Nanobody substitutions against a BlaI/MecI/CopY family regulator

The starting design is a 120-residue nanobody modelled against a BlaI/MecI/CopY family transcriptional regulator from Bacteroidota. Every structure and binding outcome here is computed rather than measured.

Target: MKSSKQENNTSEPTKSELEILQVLWQYGPSTVRFVNDKLNEQKREVNYMSTQKLMLIMLDKGFVTKDASQMTHIYKAAVDENKTKGFLLDRVVDNLFNGSASSLMMQLLGNKKISPEEMEEFKELIKKIDQKS

Starting nanobody: QVQLQESGGGLVQAGGSLRLSCAASGSTSSIKAMDWDRQAPGKQRELVATITRRGSTDYADSVKGRFTISRDNAKNTVYLQMNSLKPEDTAVYYCNAVTELGDGTLYDYWGQGTQVTVSS

Predicted structure:
């Protein structure tokens, strides 16, 4: 990780920080107003001031960067989506499933909310992995 | 727990200056950012200026170029230097400390507020 920050539990994105990162990963570089609008539209009710404060804290933590070359400042994610999701998934596997990814997968497959379409997607992914070996 | 003590408000003529101070005490190592917010009569509270633990700052458009937020880490104190004051800057100014709880939740501590009145 190219973080300039101290590595510990406080360097992991919080739930609210992840929500903001998801908007930035999905829509690209954005203003605070755009992020706040998307949070209210897609996640939960949150006022503009709270979003503004949190994005500045995220800048300090190194989760985003700010381009101040224009009057309206533009923020972009400074952490990679795949690496961030991978790290968090590893934490879940380690902490709740004793390091067993197969246990996690069994838990997911036992979930009644998995659609037949999603199950077929899983089967296709497994087939591709086997073909590569 | 974080406690905040504000000072420096008062009455000033338009074009004048004031300097607000906010001293934080208690569990200050948990503070991630400190803010000045303001609320004018009949208006919603608005963020005026913020400064993070590492010194990153941001300002409301209405105060850019006139207000400067700064901090003294050794004293756990933030300052708001307000220059070229206008009647529309009249409000109660609140100090805020943003902390991060162990579960990742952000929690705000607020000061009591200090009145700033700008006469024409």
């Amino acid at each position: 990780m190219k973080s300039s920050k101290q590595e510990n539990n406080t360097s992991e994105p919080t739930k609210s920080e992840l929500e903001i990162l998801q908007v930035l990963w999905q829509y690209g570089p954005s203003t605070v107003r755009f992020v706040n609008d998307k949070l209210n539209e897609q996640k939960r009710e949150v006022n503009y001031m709270s979003t503004q404060k949190l994005m500045l804290i995220m800048l300090d933590k190194g989760f985003v960067t700010k381009d101040a070359s224009q009057m309206t400042h533009i923020y972009k994610a400074a952490v990679d989506e795949n690496k961030t999701k991978g790290f968090l998934l590893d934490r879940v596997v380690d902490n709740l499933f004793n390091g067993s990814a197969s246990s996690l997968m069994m838990q997911l497959l036992g979930n009644k909310k998995i659609s037949p379409e999603e199950m077929e997607e899983f089967k296709e992914l497994i087939k591709k992995i086997d073909q590569k070996s | 727990q974080v406690q905040l003590q504000e000072s420096g408000g008062g009455l000033v003529q338009a074009g004048g200056s004031l300097r607000l101070s906010c001293a934080a005490s208690g569990s200050t190592s948990s503070i991630k950012a400190m803010d000045w917010d303001r609320q004018a009569p009949g208006k919603q509270r608005e963020l005026v200026a913020t400064i993070t633990r590492r010194g990153s700052t941001d300002y409301a458009d209405s105060v850019k170029g006139r207000f400067t937020i700064s901090r003294d880490n050794a004293k756990n104190t933030v300052y708001l230097q307000m220059n070229s004051l206008k009647p529309e800057d009249t409000a109660v100014y609140y100090c805020n400390a943003v902390t991060e709880l162990g579960d990742g939740t952000l929690y705000d501590y607020w000061g009591q507020g200090t009145q700033v009145t700008v006469s024409s």

Numbering runs sequentially along each chain, without an antibody scheme. The nanobody sits mainly on a target helix, with CDR1 against the target's K53 and I57, CDR2 against L56 and D60, and CDR3 near E17, K53, L54 and K61. Framework residue L47 rests on the target's M49 and Q52. Each round modifies the working design, the best so far, and all substitutions are in the binder.

1. Q: What does T50G do in CDR2? A: Predicted affinity falls. T50 packs against the target's L56, whereas the glycine variant has no reliable pose. Removing the side chain probably uncovers that leucine and loosens the strand. T50 stays.

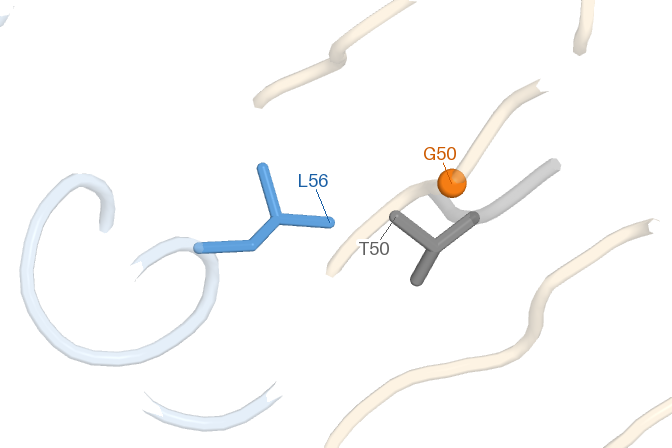
T50G beside target L56, with the old side chain gray, the new one orange and target residues blue. In every panel, a dashed line is a polar contact in that particular model; the text follows the consensus of the predictions, so the two can differ.

2. Q: How does T52V fare in CDR2? A: It lowers predicted affinity. T52 lies against the target's L56 and D60 and hydrogen-bonds to D60. The variant cannot be placed confidently. Valine has nearly threonine's shape without its hydroxyl, which suggests that the hydrogen bond matters. T52 is retained.

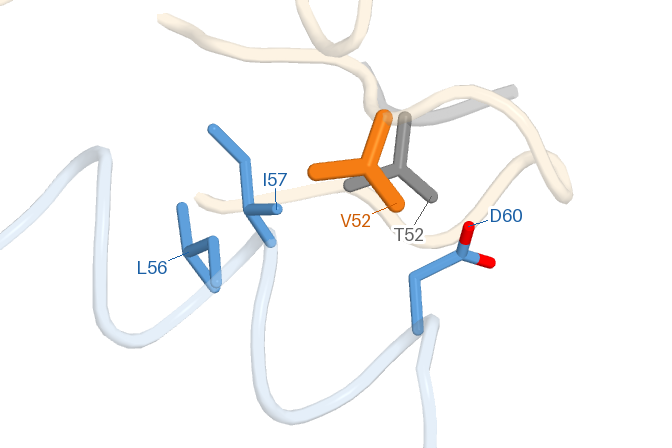
T52V with target L56, I57 and D60.

3. Q: What about T52W? A: Predicted affinity falls again, with no dependable pose. Tryptophan also lacks the hydroxyl that bonds to target D60, and its rings probably crowd the helix. The starting sequence remains the working design.

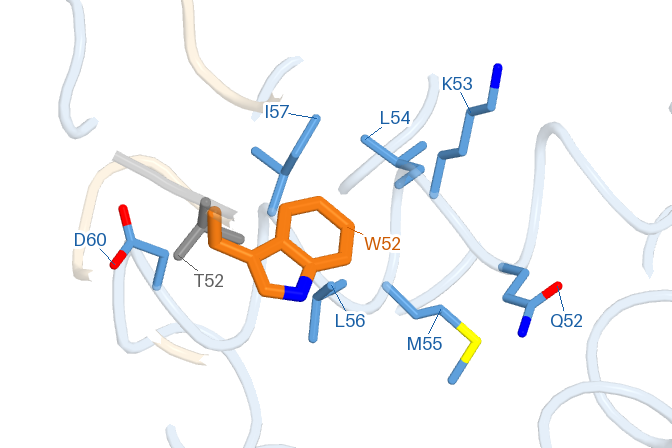
T52W laid onto the earlier pose, with target Q52 through I57 and D60.

4. Q: What follows from R54K in CDR2? A: Predicted affinity rises. Like arginine, lysine packs against target D60 and bonds to it through the binder's backbone, but it adds a hydrogen bond to D60's own backbone. The slimmer side chain may fit better while keeping a positive charge near the acid. R54K is carried forward.

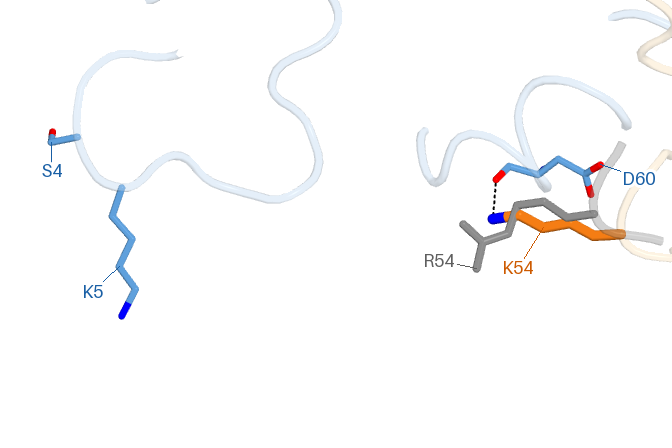
R54K with target S4, K5 and D60.

5. Q: What happens with S56N+D58E+D103R, across CDR2 and CDR3? A: The combination raises predicted affinity. S56 touches target L56, whereas N56 touches L59 and hydrogen-bonds to D60. D58 bonds to target Q52, while the longer E58 reaches a salt bridge with K66, hydrogen-bonds to H73 and Y75, and packs against L56 and H73. Position 103 goes from no lasting contact to grazing target T14. The CDR2 changes look the likelier cause, though none is isolated. All three join the working design.

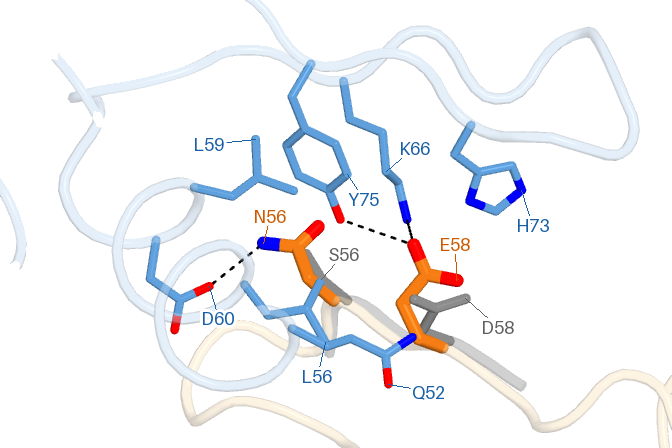
D58E and S56N with target Q52, L56, L59, D60, K66, H73 and Y75.

6. Q: What is the effect of E100Q in CDR3? A: Predicted affinity holds about level. E100 forms a salt bridge with target K61 but sits near the like-charged E17. Glutamine removes that repulsion and keeps a hydrogen bond to K61, while binder R103 gains a salt bridge with target E12. Gains and losses may cancel, and E100 stays.

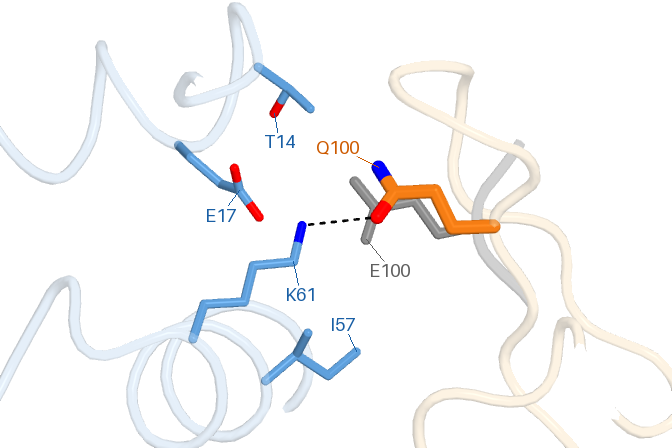
E100Q with target T14, E17, I57 and K61.

7. Q: How does K32W+T52H+E100Y, one substitution per CDR, compare? A: Predicted affinity falls sharply, and no trustworthy pose emerges. Rings replace K32, which packs on target I57, T52, which bonds to D60, and E100, which pairs with K61. Crowding or lost polar contacts could be responsible, but the blame cannot be divided. The set is dropped.

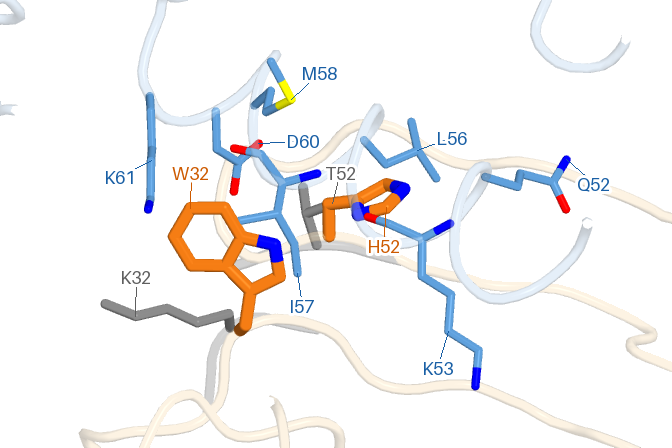
T52H and K32W laid onto the earlier pose, with target residues including L56, I57, D60 and K61.

8. Q: What does N56E+E100F+R103Y do in CDR2 and CDR3? A: It brings a large fall in predicted affinity, leaving the pose uncertain. E56 would put an acid where N56 bonds to target D60, F100 cannot form the salt bridge to K61, and Y103 replaces only a glancing contact with T14. The first two are plausible causes, though neither is tested alone here. None is kept.

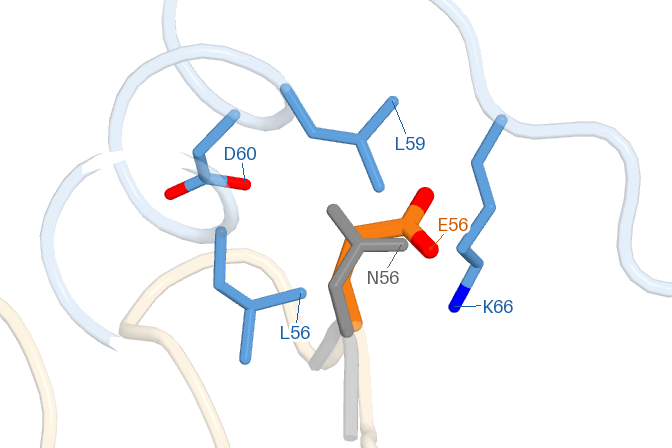
N56E with target L56, L59, D60 and K66.

9. Q: What does E100W do by itself? A: Predicted affinity falls steeply, without a credible pose. Since glutamine is tolerated, losing the charge that pairs with target K61 seems an insufficient explanation. A bulky aromatic probably fits poorly between target E17 and K61, which may also contribute to rounds 7 and 8. E100 remains.

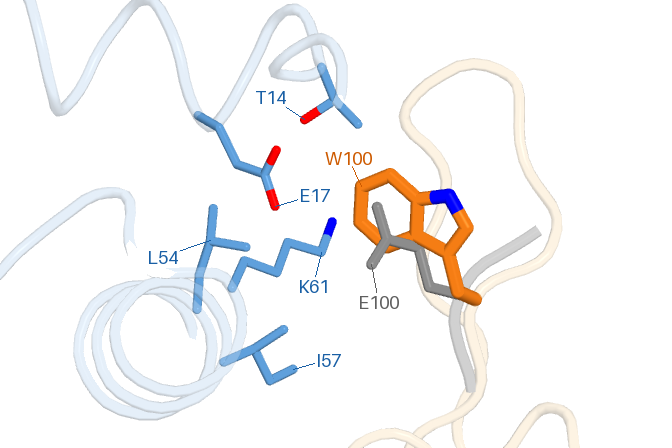
E100W laid onto the earlier pose, with target T14, E17, L54, I57 and K61.

10. Q: How does N56W fare in CDR2? A: Predicted affinity falls. Tryptophan still touches target L59 and adds packing on K66, but gives up the hydrogen bond to D60. Nearby, binder T57 loses its backbone bond to K66, and E58 loses its packing on H73 and its bond to Y75. The large ring appears to disturb its neighbours, so N56 stays.

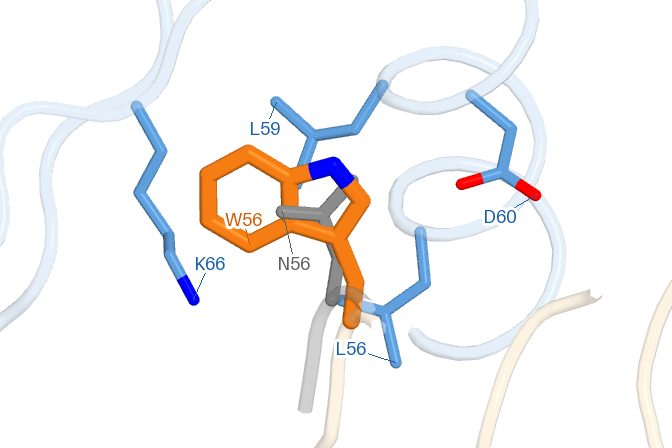
N56W with target L56, L59, D60 and K66.

11. Q: What comes of S30I+E58D+E100Q, spread over the three CDRs? A: Together they lower predicted affinity. Neither residue at 30 holds a contact, and Q100 again hydrogen-bonds to target K61. D58 still touches target L56 and returns to Q52, but loses K66, H73 and Y75. Binder V98 gains packing on target I57, while R103 pairs with E12 but approaches the like-charged R91. Because E100Q alone is neutral, the shorter acid at 58 is the leading suspect. The working design is unchanged.

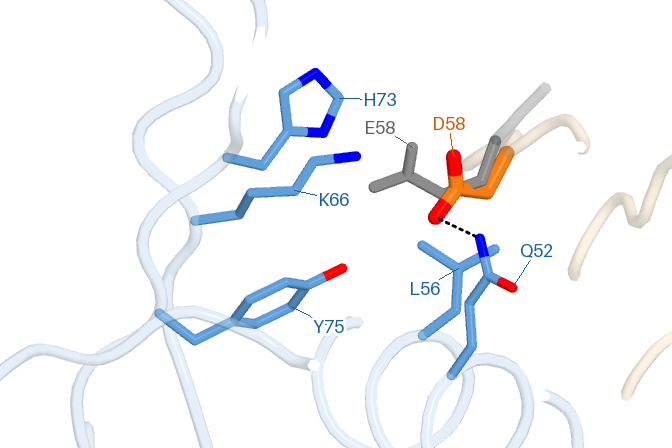
E58D with target Q52, L56, K66, H73 and Y75.

12. Q: What does D35S do in CDR1? A: Predicted affinity rises sharply. The salt bridge from D35 to target K53 becomes a serine hydrogen bond, and the binder's framework D37 takes up a salt bridge with that lysine. Binder L47 also gains packing on target Q52, and N56 on L56. The smaller, neutral residue may let K53 reach D37 and the surfaces settle together. D35S is carried forward.

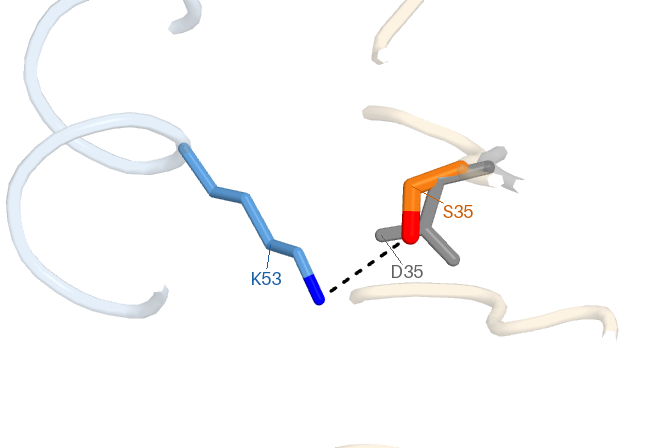
D35S with target K53.

13. Q: How does T50E compare in CDR2? A: There is a large fall in predicted affinity. T50 now hydrogen-bonds to target Q52 as well as touching L56. Glutamate packs against K53 and L56 but lacks the Q52 bond. Binder S35 also loses its bond to K53, and D61 its contact with target M71. A longer, charged side chain seems to disrupt the arrangement around K53. T50 stays.

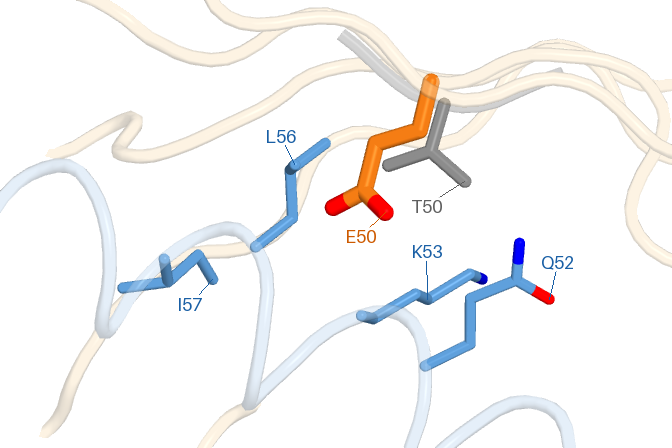
T50E with target Q52, K53, L56 and I57.

14. Q: What happens with S35Y+K54E+N56R in CDR1 and CDR2? A: Predicted affinity falls a long way, and the complex cannot be modelled confidently. Tyrosine adds bulk where S35 bonds to target K53, glutamate reverses the charge beside D60, and arginine is much longer than the N56 that fits against L56, L59 and D60. Any of these could contribute, and none is adopted.

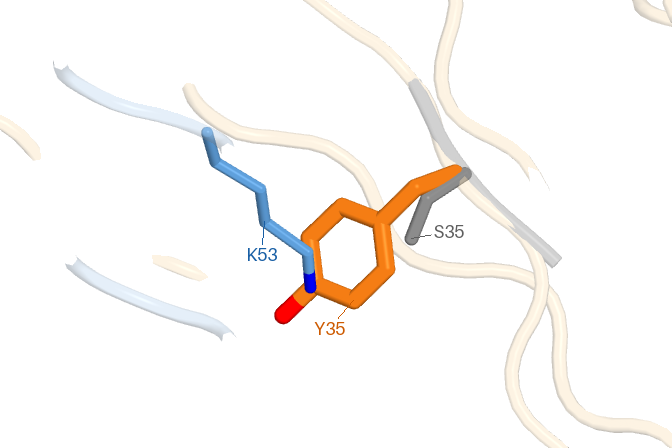
S35Y laid onto the earlier pose, with target K53.

15. Q: What does E100Q do now that S35 is present? A: Predicted affinity is essentially unchanged. The salt bridge to target K61 again becomes a hydrogen bond, and the repulsion from E17 disappears. Binder N56 and D61 lose packing on target L56 and M71, respectively, at no evident net cost. E100 is retained.

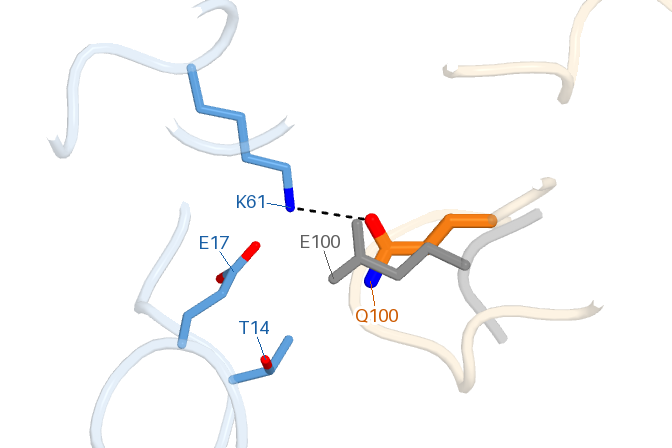
E100Q with target T14, E17 and K61.

16. Q: What is the effect of G102A in CDR3? A: Predicted affinity stays about the same. Neither residue keeps a contact with the target, so the added methyl probably has little to act on. G102 stays.

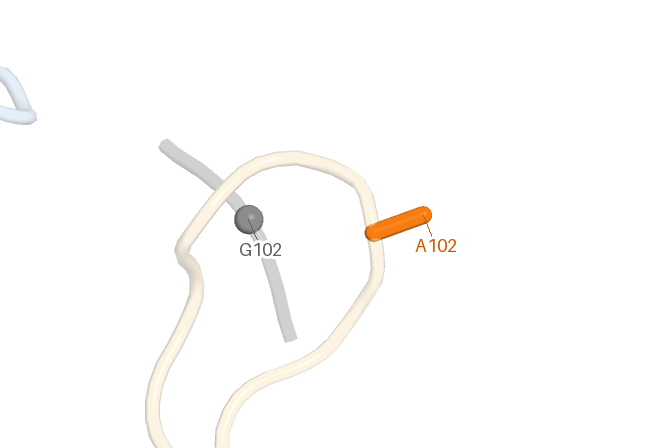
G102A, with the old binder laid onto the new pose and no target residue close enough to draw.

The best design overall comes from round 12 and carries D35S+R54K+S56N+D58E+D103R. Its modelled interface is confident, and its predicted affinity is far above that of the start.

Final nanobody: QVQLQESGGGLVQAGGSLRLSCAASGSTSSIKAMSWDRQAPGKQRELVATITRKGNTEYADSVKGRFTISRDNAKNTVYLQMNSLKPEDTAVYYCNAVTELGRGTLYDYWGQGTQVTVSS

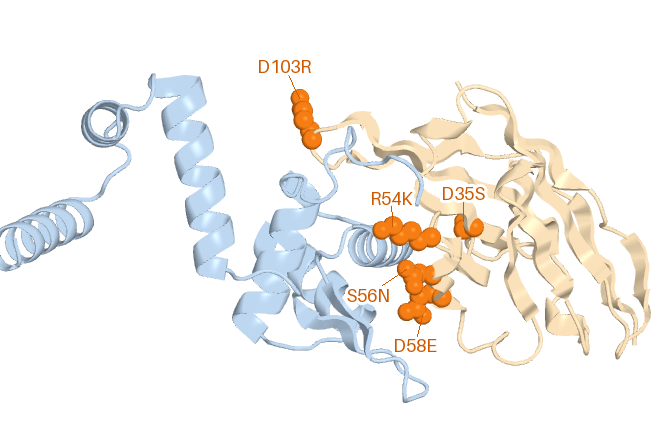
The whole final complex, with the target pale blue, the binder pale orange and side chains that differ from the start as orange spheres.

The predictions favor compact polar side chains against the target helix. Target K53 is best served by a small serine at binder position 35, alongside D37 and N96. Around target Q52, L56 and D60, the models prefer threonines at 50 and 52, lysine at 54 and asparagine at 56, which combine packing with hydrogen bonds. Glutamate at 58 appears to supply the reach needed for target K66, H73 and Y75, while either glutamate or glutamine at 100 suits K61. Binder K32, A33 and V98 cover target I57, and L47 and L106 cover M49 and L54, though none of these is varied alone.

The predictions disfavor large aromatics at 52, 56 and 100, glycine or glutamate at 50, and losing the hydroxyl at 52. Shortening the acid at 58, adding bulk at 35 and placing acids near target D60 also look unfavorable, although that evidence comes only from combined substitutions.